Designing a Minibinder Against a DUF1007 Family Protein

The surface our binder covers is mostly a set of strands, on a DUF1007 family protein from the Telluria group. Valines and a phenylalanine offer nonpolar footing, while charged and polar side chains occupy the neighbouring strands and loops. The binder, a helical protein of 88 residues, lays its first two helices against this face. Every structure and binding effect here is a model's prediction, and none is an experimental finding.

Target sequence: MIRFKAVLAAALLWCSAAAQAHNFHVGLTEISFNQRTGSTEVVHTYTAHDVEALLMNLYQRQFDLGLEEDQAVFRRYLEKQFRISVNGKPVALHWVGMQANVDSITVFQEIEKTALPPGAVLLDGMLTDFLPQQVNNVNVSAPGRPPASIVFNRDCREQPLP

Starting binder: MSLKDPEAAARLIEMPVDYAERKLEQFKEGKGSVAELEQIYEQLLQLRDDVEKNVDQSDKEVKKQMKELEKIIEEIKEVLEEDDDDDD

A model of the two together, with the target as the first chain:
């Protein structure tokens, strides 16, 4: 009895510490190749509250990302802050759509009918002008390439992709 | 996104389904979390509702992708129910 209660109390303290360690603002982007379609897929995940707070700060009104009009505003922000280029020329990132719920936002883009070109440079400034502690992790996977993980933040918003 | 173009509408369903399938596979391999899978499940339910309201269901490719969407929804639901039972 006493030993079990001590273990449970330690587990609760551990969970509390983990919650405090997640006070950083994190975005995730997964870039992968879909062999069935021949396209590169780009999938973004952000905290819904962070995106809504960003948009309220930028546009001075409350946003509901379930509304198509408000999604269009976020799309324009994302397309400005997340760009891929090769030899200084933009790569077309096509917007497929987005899904939102109370906790998170997932955005689907693709580069049609190609793998990620070699020598690609990524600009990822998502949320970094609003949240100084924002960290954007970009995971890249493709056939014949080792998987890679790259970190973007306010101080480093543009990097080559391996 | 153009819901009027059947090819674009089918792609709007196909890509989230492919993504969900990858995440489910990763979860079965011990990668990822229950919370991540629950998030994807809720998003797929919303996608189904959005397509049913806004997309013409008579197109052959849209019908095909809606069947795949229903399939992945049920697969994830079953996995989440099994995981809840094991945690109890």
């Amino acid at each position: 009895m006493i030993r079990f209660k001590a273990v449970l109390a330690a587990a609760l303290l551990w969970c509390s510490a983990a919650a405090q360690a997640h006070n950083f603002h994190v975005g995730l982007t997964e870039i992968s190749f879909n062999q069935r379609t021949g396209s590169t897929e780009v999938v973004h995940t952000y905290t819904a509250h962070d995106v809504e707070a960003l948009l309220m700060n930028l546009y001075q009104r409350q946003f509901d990302l379930g509304l198509e009009e408000d999604q269009a505003v976020f799309r324009r922000y994302l397309e400005k802050q997340f760009r891929i280029s090769v030899n200084g020329k933009p790569v077309a990132l096509h917007w497929v759509g987005m899904q939102a719920n109370v906790d998170s936002i997932t955005v689907f883009q693709e580069i049609e009918k190609t793998a990620l070109p070699p020598g690609a440079v990524l600009l990822d400034g998502m949320l970094t002008d609003f949240l100084p502690q924002q960290v954007n992790n970009v995971n890249v996977s493709a056939p014949g390439r080792p998987p890679a993980s790259i970190v973007f933040n306010r101080d480093c918003r543009e990097q080559p992709l391996p | 996104m153009s819901l009027k173009d059947p090819e674009a509408a089918a792609r709007l369903i196909e890509m989230p389904v492919d993504y969900a399938e990858r995440k489910l596979e990763q979860f079965k391999e011990g990668k990822g979390s229950v919370a991540e899978l629950e998030q994807i499940y809720e998003q797929l339910l919303q996608l189904r509702d959005d397509v049913e309201k806004n997309v013409d269901q008579s197109d052959k490719e849209v019908k095909k992708q809606m069947k795949e969407l229903e399939k992945i929804i049920e697969e994830i639901k079953e996995v989440l129910e099994e995981d809840d039972d094991d945690d109890d």

Substitutions are always in the binder. We compare each mutant with the reference, the best design so far.

Begin with E36F+Q39N, in helix 2. E36 has no lasting contact with the target, while Q39 rests against target S104 and hydrogen-bonds to it. Does the binder become less sticky?

Result: No, it is predicted to become stickier, and this mutant is our new reference. F36 packs against target L28, N39 hydrogen-bonds to target N101 and S104, and binder Y19 settles against target E30. A ring suits a leucine, and a short amide suits polar neighbours, but we cannot divide the credit.

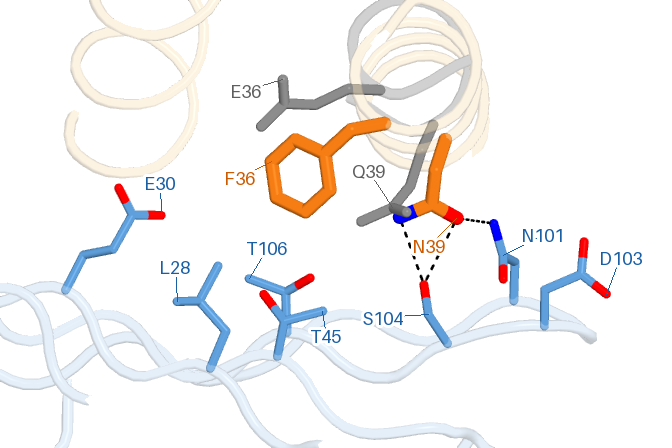
E36F+Q39N near target L28, N101 and S104, with old side chains in gray, new ones in orange and target residues in blue. Here and below, any dashes link polar atoms that lie close in one sampled model; only those that persist from model to model count as bonds in the text.

Take M1S+L12F. M1, at the chain's tip, only grazes target E68, W95 and V96, and L12 in helix 1 lies against target G97. Is complex formation favoured or disfavoured?

Result: Favoured, in the model, so both substitutions are carried forward. S1 just brushes target E68, and F12 covers G97. Glycine has no side chain and may leave room for a broad ring, though a contribution from M1S cannot be excluded.

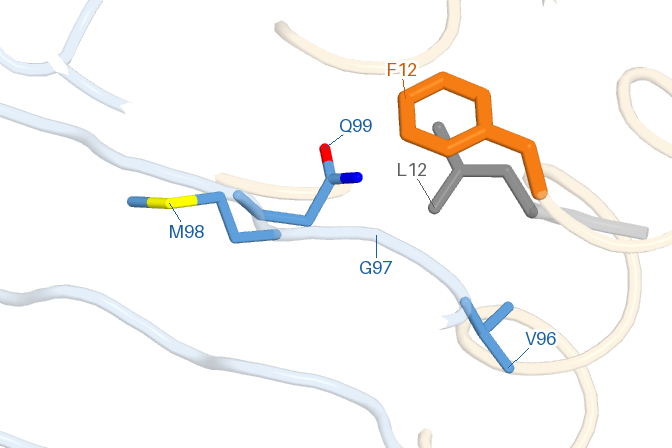
L12F beside target V96, G97 and M98.

Say we engineer Q43S+L47M into helix 2. Both original residues pack against target Q99, and Q43 also hydrogen-bonds to target T106 and S104, including the S104 backbone. Gain, loss, or no real change?

Result: No real change is predicted, and the reference stays. S43 still touches Q99 and now hydrogen-bonds to target N101, while M47 hardly reaches Q99. The new polar partner may compensate for those given up.

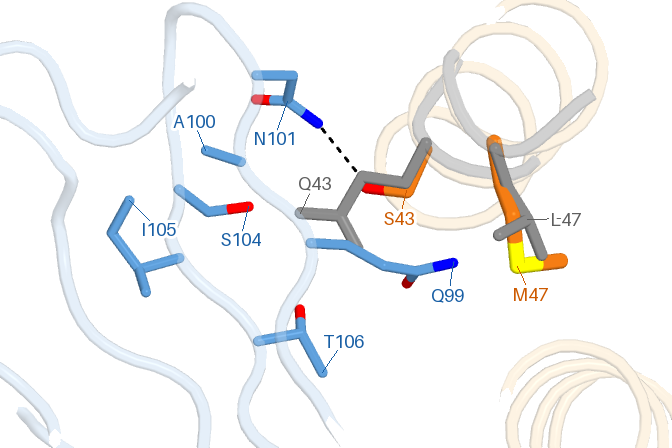
Q43S+L47M with target Q99, N101, S104 and T106.

K23, in helix 1, forms a salt bridge with target E30. Does K23D make the binder less sticky?

Result: Yes, far less sticky by prediction. D23 finds no stable partner, and binder L47 leaves target Q99. The likely cost is twofold, since an attraction disappears and a negative charge arrives near a glutamate.

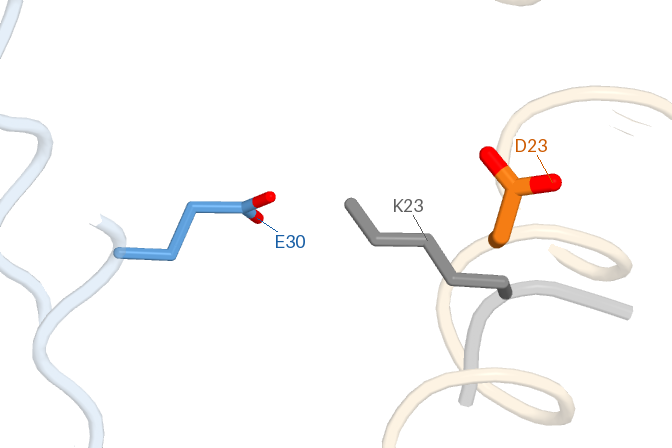
K23D and target E30.

K31 sits in the loop between the first two helices, making no sustained contact with the target. Does K31L favour or disfavour the complex?

Result: Neither; computed formation is essentially unaffected, and we keep the lysine. L31 also stays clear of the target, which probably explains the indifference.

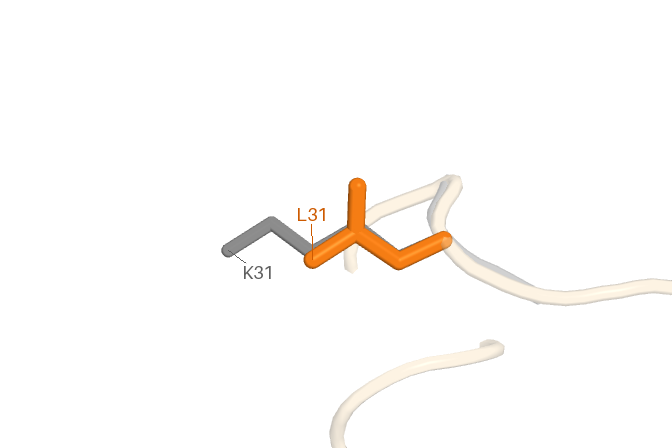
K31L, with the old binder laid onto the new pose and no target residue near enough to draw.

Suppose we build P16L+F36L. P16 in helix 1 presses against target F108, and F36 against target L28. Should we expect a gain, a loss, or no real change?

Result: A large predicted loss. L16 still meets F108, but L36 loses L28 and only skims target E30. Binder F12 picks up target V96, M98 and F108, while binder R11 leaves V96. Perhaps leucine fits less well than the compact proline ring and alters how the helix sits, but either substitution could be responsible.

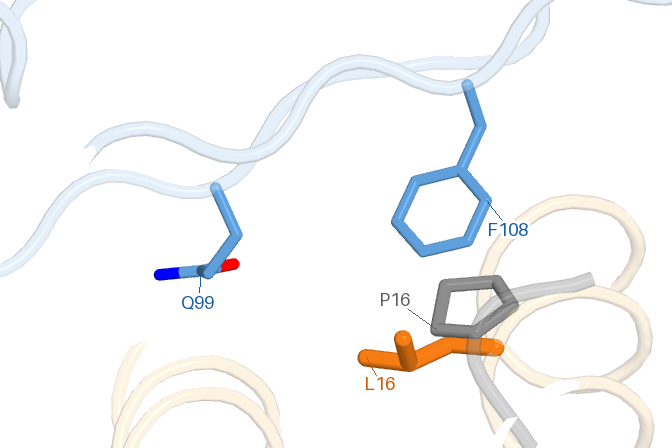
P16L with target F108 and Q99.

R11, in helix 1, packs against target V96 and E110 and forms salt bridges with target E110 and E112. Is the binder less sticky with R11I?

Result: Yes, it is modelled as less sticky. I11 scarcely reaches V96 and offers the glutamates nothing. Extra contacts from binder F12 to target V96 and M98 do not make up the difference. A purely nonpolar side chain seems poorly matched to this acidic spot.

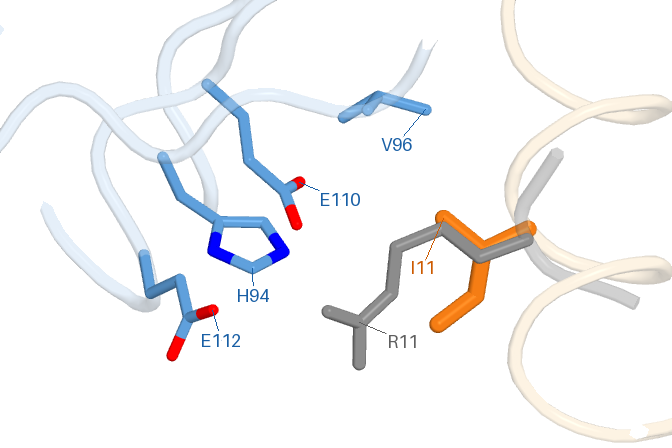
R11I among target V96, E110 and E112.

Return to K23 and its salt bridge with target E30. Is complex formation favoured or disfavoured by K23A?

Result: Disfavoured in the prediction, though less severely than with aspartate. A23 holds no contact with the target. Alanine removes the attraction without adding a negative charge, so the comparison suggests that the salt bridge is valuable in itself and that repulsion costs something further.

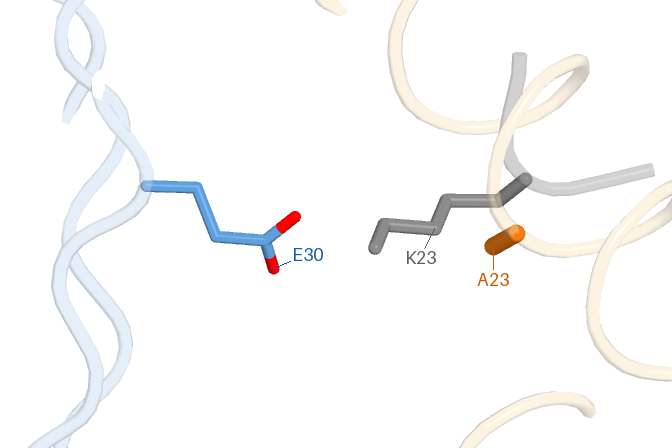
K23A and target E30.

Say we introduce R11Y+K31L, replacing the arginine that reaches target V96, E110 and E112 and the loop lysine that has no regular partner. Does binding gain, lose, or hold level?

Result: A predicted loss. Y11 keeps the packing on V96 and E110 and hydrogen-bonds to E110, but the salt bridges go, as does the one between binder E14 and target R36. K31L alone changed little, so suspicion falls on tyrosine, whose bulky, neutral ring may be a poor substitute here.

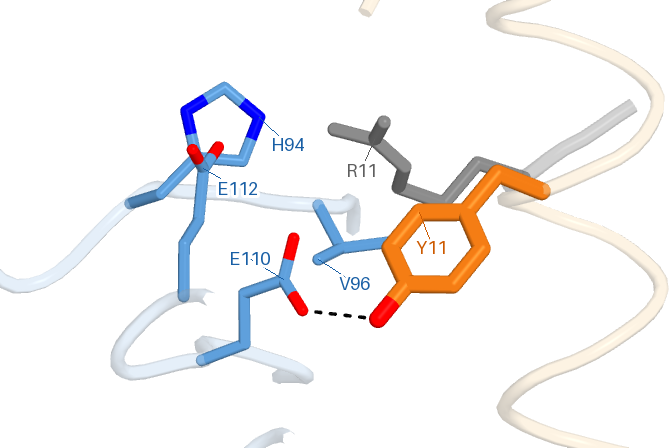
R11Y among target V96, E110 and E112.

Consider R11S+P16L. R11 pairs with target E110 and E112, and P16 rests on target F108. Does the binder become less sticky?

Result: Yes, the model makes it much less sticky. S11 loses touch with the target, L16 remains on F108, and the binder shifts, with its M15 coming away from target E41 and Q109. Both mutants containing P16L have fared badly, which casts doubt on that leucine, although neither tests it alone.

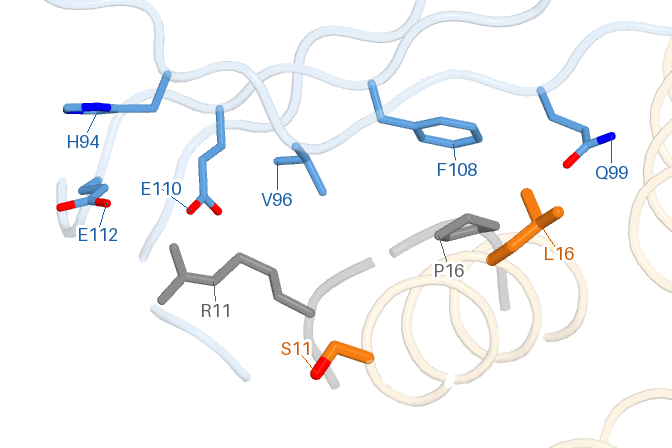
R11S+P16L with target V96, F108, E110 and E112.

In helix 1, M15 lies across target E41, V96, F108 and Q109. In helix 2, Q43 touches target Q99 and hydrogen-bonds to target S104 and T106. Does M15A+Q43V favour or disfavour the complex?

Result: It is strongly disfavoured in the calculation. A15 reaches only F108, and V43 retains Q99 but has no side-chain group for hydrogen bonding. Lost packing and lost polar pairing are both plausible causes, and this mutant cannot separate them.

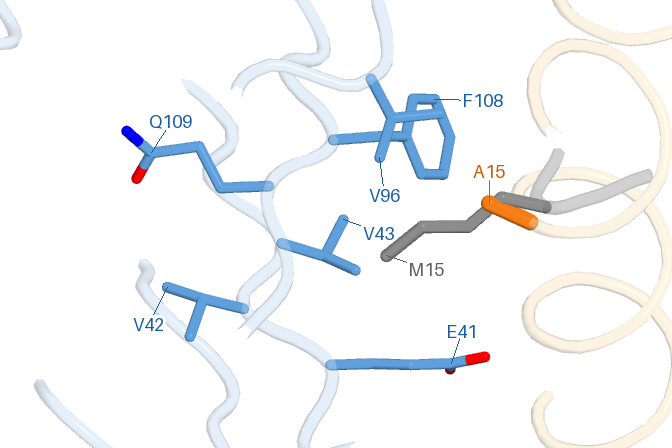
M15A with target E41, V96, F108 and Q109.

D18, in helix 1, hydrogen-bonds to target N34 and forms a salt bridge with target R36, but also sits near the like charge of target E41. If we install D18L, is that a gain, a loss, or no real change?

Result: A loss is predicted. L18 makes only glancing contact with those residues, and the binder shifts position. Aspartate's polar partnerships apparently outweigh any repulsion from E41.

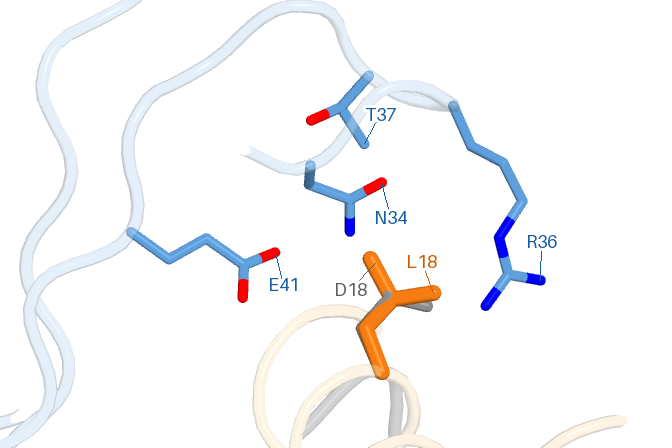
D18L near target N34, R36 and E41, with the old binder laid onto the new pose.

Now try R11H, again replacing the arginine that packs on target V96 and pairs with target E110 and E112. Is this binder less sticky?

Result: No, it is predicted to be about equally sticky, and R11 stays. H11 packs on V96 and hydrogen-bonds to E110, so the salt bridges appear replaceable. Tyrosine made similar contacts and did worse, a difference the contacts at this position do not explain. Histidine's smaller, more polar ring may simply fit better.

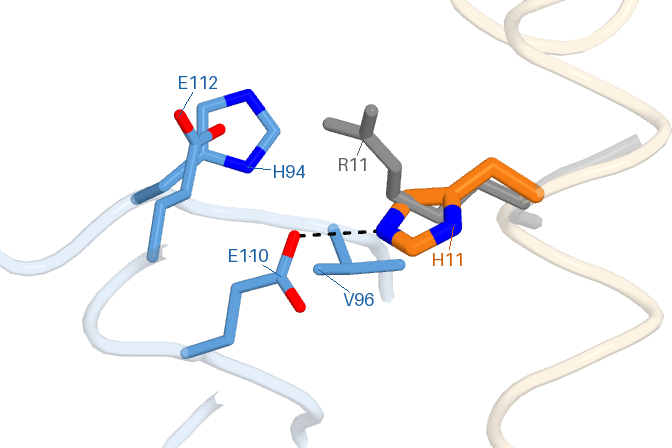
R11H among target V96, E110 and E112.

S1 only brushes target E68, and K31 stands apart from the target. Is complex formation favoured or disfavoured by S1N+K31R?

Result: Neither, according to the model, and the reference is unchanged. N1 brushes E68 as serine did, and R31 finds no partner. These mild exchanges probably lie too far out to matter.

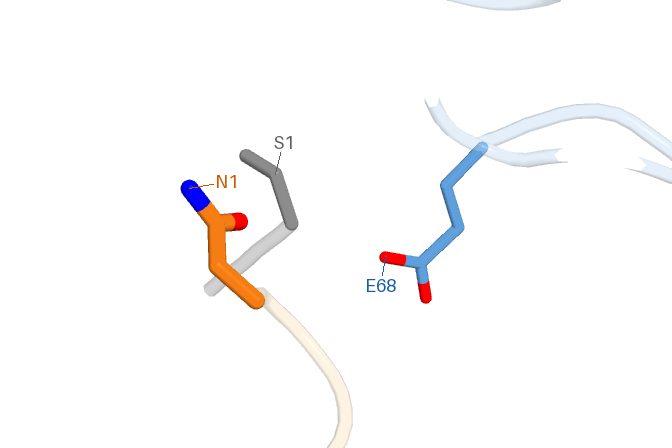
S1N beside target E68.

Say we make G30F+Q43R. G30, in the loop after helix 1, has no persistent target contact, while Q43 packs on target Q99 and hydrogen-bonds to target S104 and T106. Gain, loss, or no real change?

Result: A large computed loss. F30 gains no partner. R43 keeps Q99 and T106 but gives up the bonds to S104, and binder L47 slips off Q99. Arginine may be too long for this site, or the loop may need glycine's flexibility, or both.

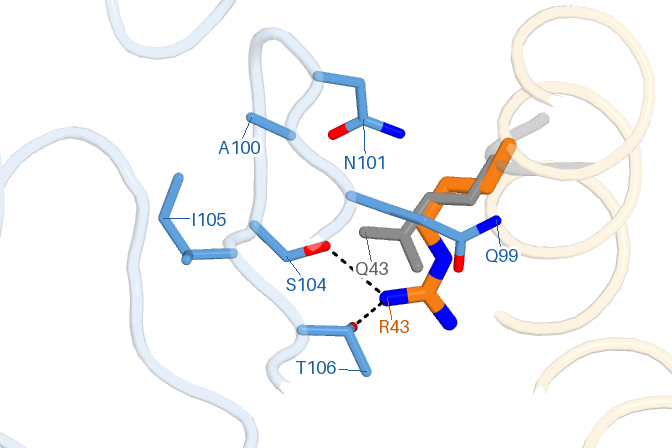
Q43R with target Q99, S104 and T106.

A35, in helix 2, makes no regular contact with the target. Does A35K leave the binder less sticky?

Result: No, predicted stickiness rises, and this mutant becomes the reference. K35 lies against D103, in a target loop, and forms a salt bridge with it. Binder F36 adds packing on target T45, and N39 on target N101, although a few helix 1 contacts lapse. Lysine probably helps by reaching a charge that alanine could not use.

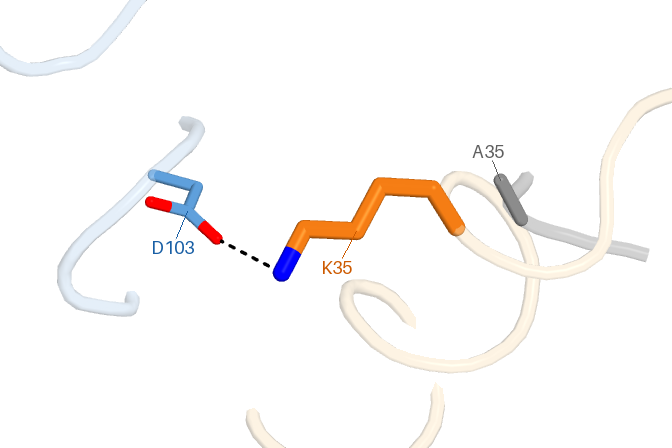
A35K and target D103.

F36 now packs against target L28 and T45, while L80 in helix 3 lies away from the interface. Does F36E+L80I favour or disfavour the complex?

Result: Neither; predicted formation is about the same, so the reference stands. Neither E36 nor I80 holds a target contact. Giving up the ring costs surprisingly little, which suggests that it is dispensable in this background, unless L80I hides a loss.

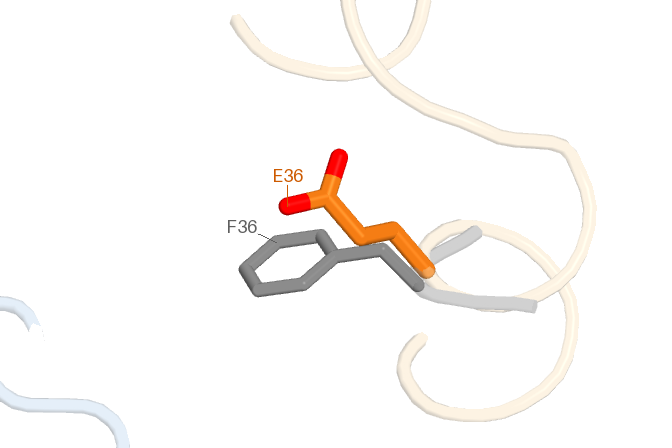
F36E, with the old binder laid onto the new pose and no target residue near enough to draw.

The best design overall carries M1S+L12F+A35K+E36F+Q39N. It is predicted to bind far better than the starting binder, and its interface is modelled with confidence.

Final binder: SSLKDPEAAARFIEMPVDYAERKLEQFKEGKGSVKFLENIYEQLLQLRDDVEKNVDQSDKEVKKQMKELEKIIEEIKEVLEEDDDDDD

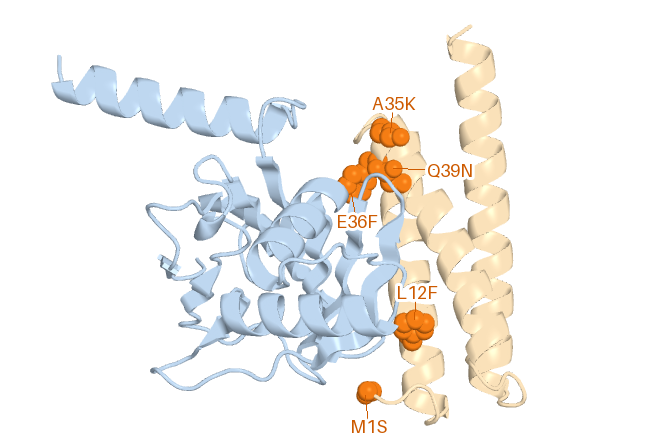
The whole final complex, with the target in pale blue, the binder in pale orange and side chains that differ from the start as orange spheres.

So what does this target want? The predictions most clearly favour matched charges: lysine at binder position 23 for target E30, lysine at 35 for target D103, and aspartate at 18 for target R36. Position 11 does best with arginine or histidine facing target E110. Binder E14 and R22 also pair with target R36 and E41, though neither was varied.

For packing, the favoured design places F12 over target G97, M15 across target V96 and F108, and P16 and Y19 against F108. On helix 2, it offers asparagine at 39 and glutamine at 43 to target N101, S104 and T106, with serine apparently tolerated at 43. These preferences rest on paired substitutions or unchanged contacts and are less certain. The ring at 36 seems optional, and positions 1 and 31 appear permissive.

The predictions argue against removing or reversing the charge at 23, placing leucine at 18, or using isoleucine or tyrosine at 11. They also advise caution with leucine at 16, alanine at 15, valine or arginine at 43, and phenylalanine at 30, each seen only in pairs with large predicted losses.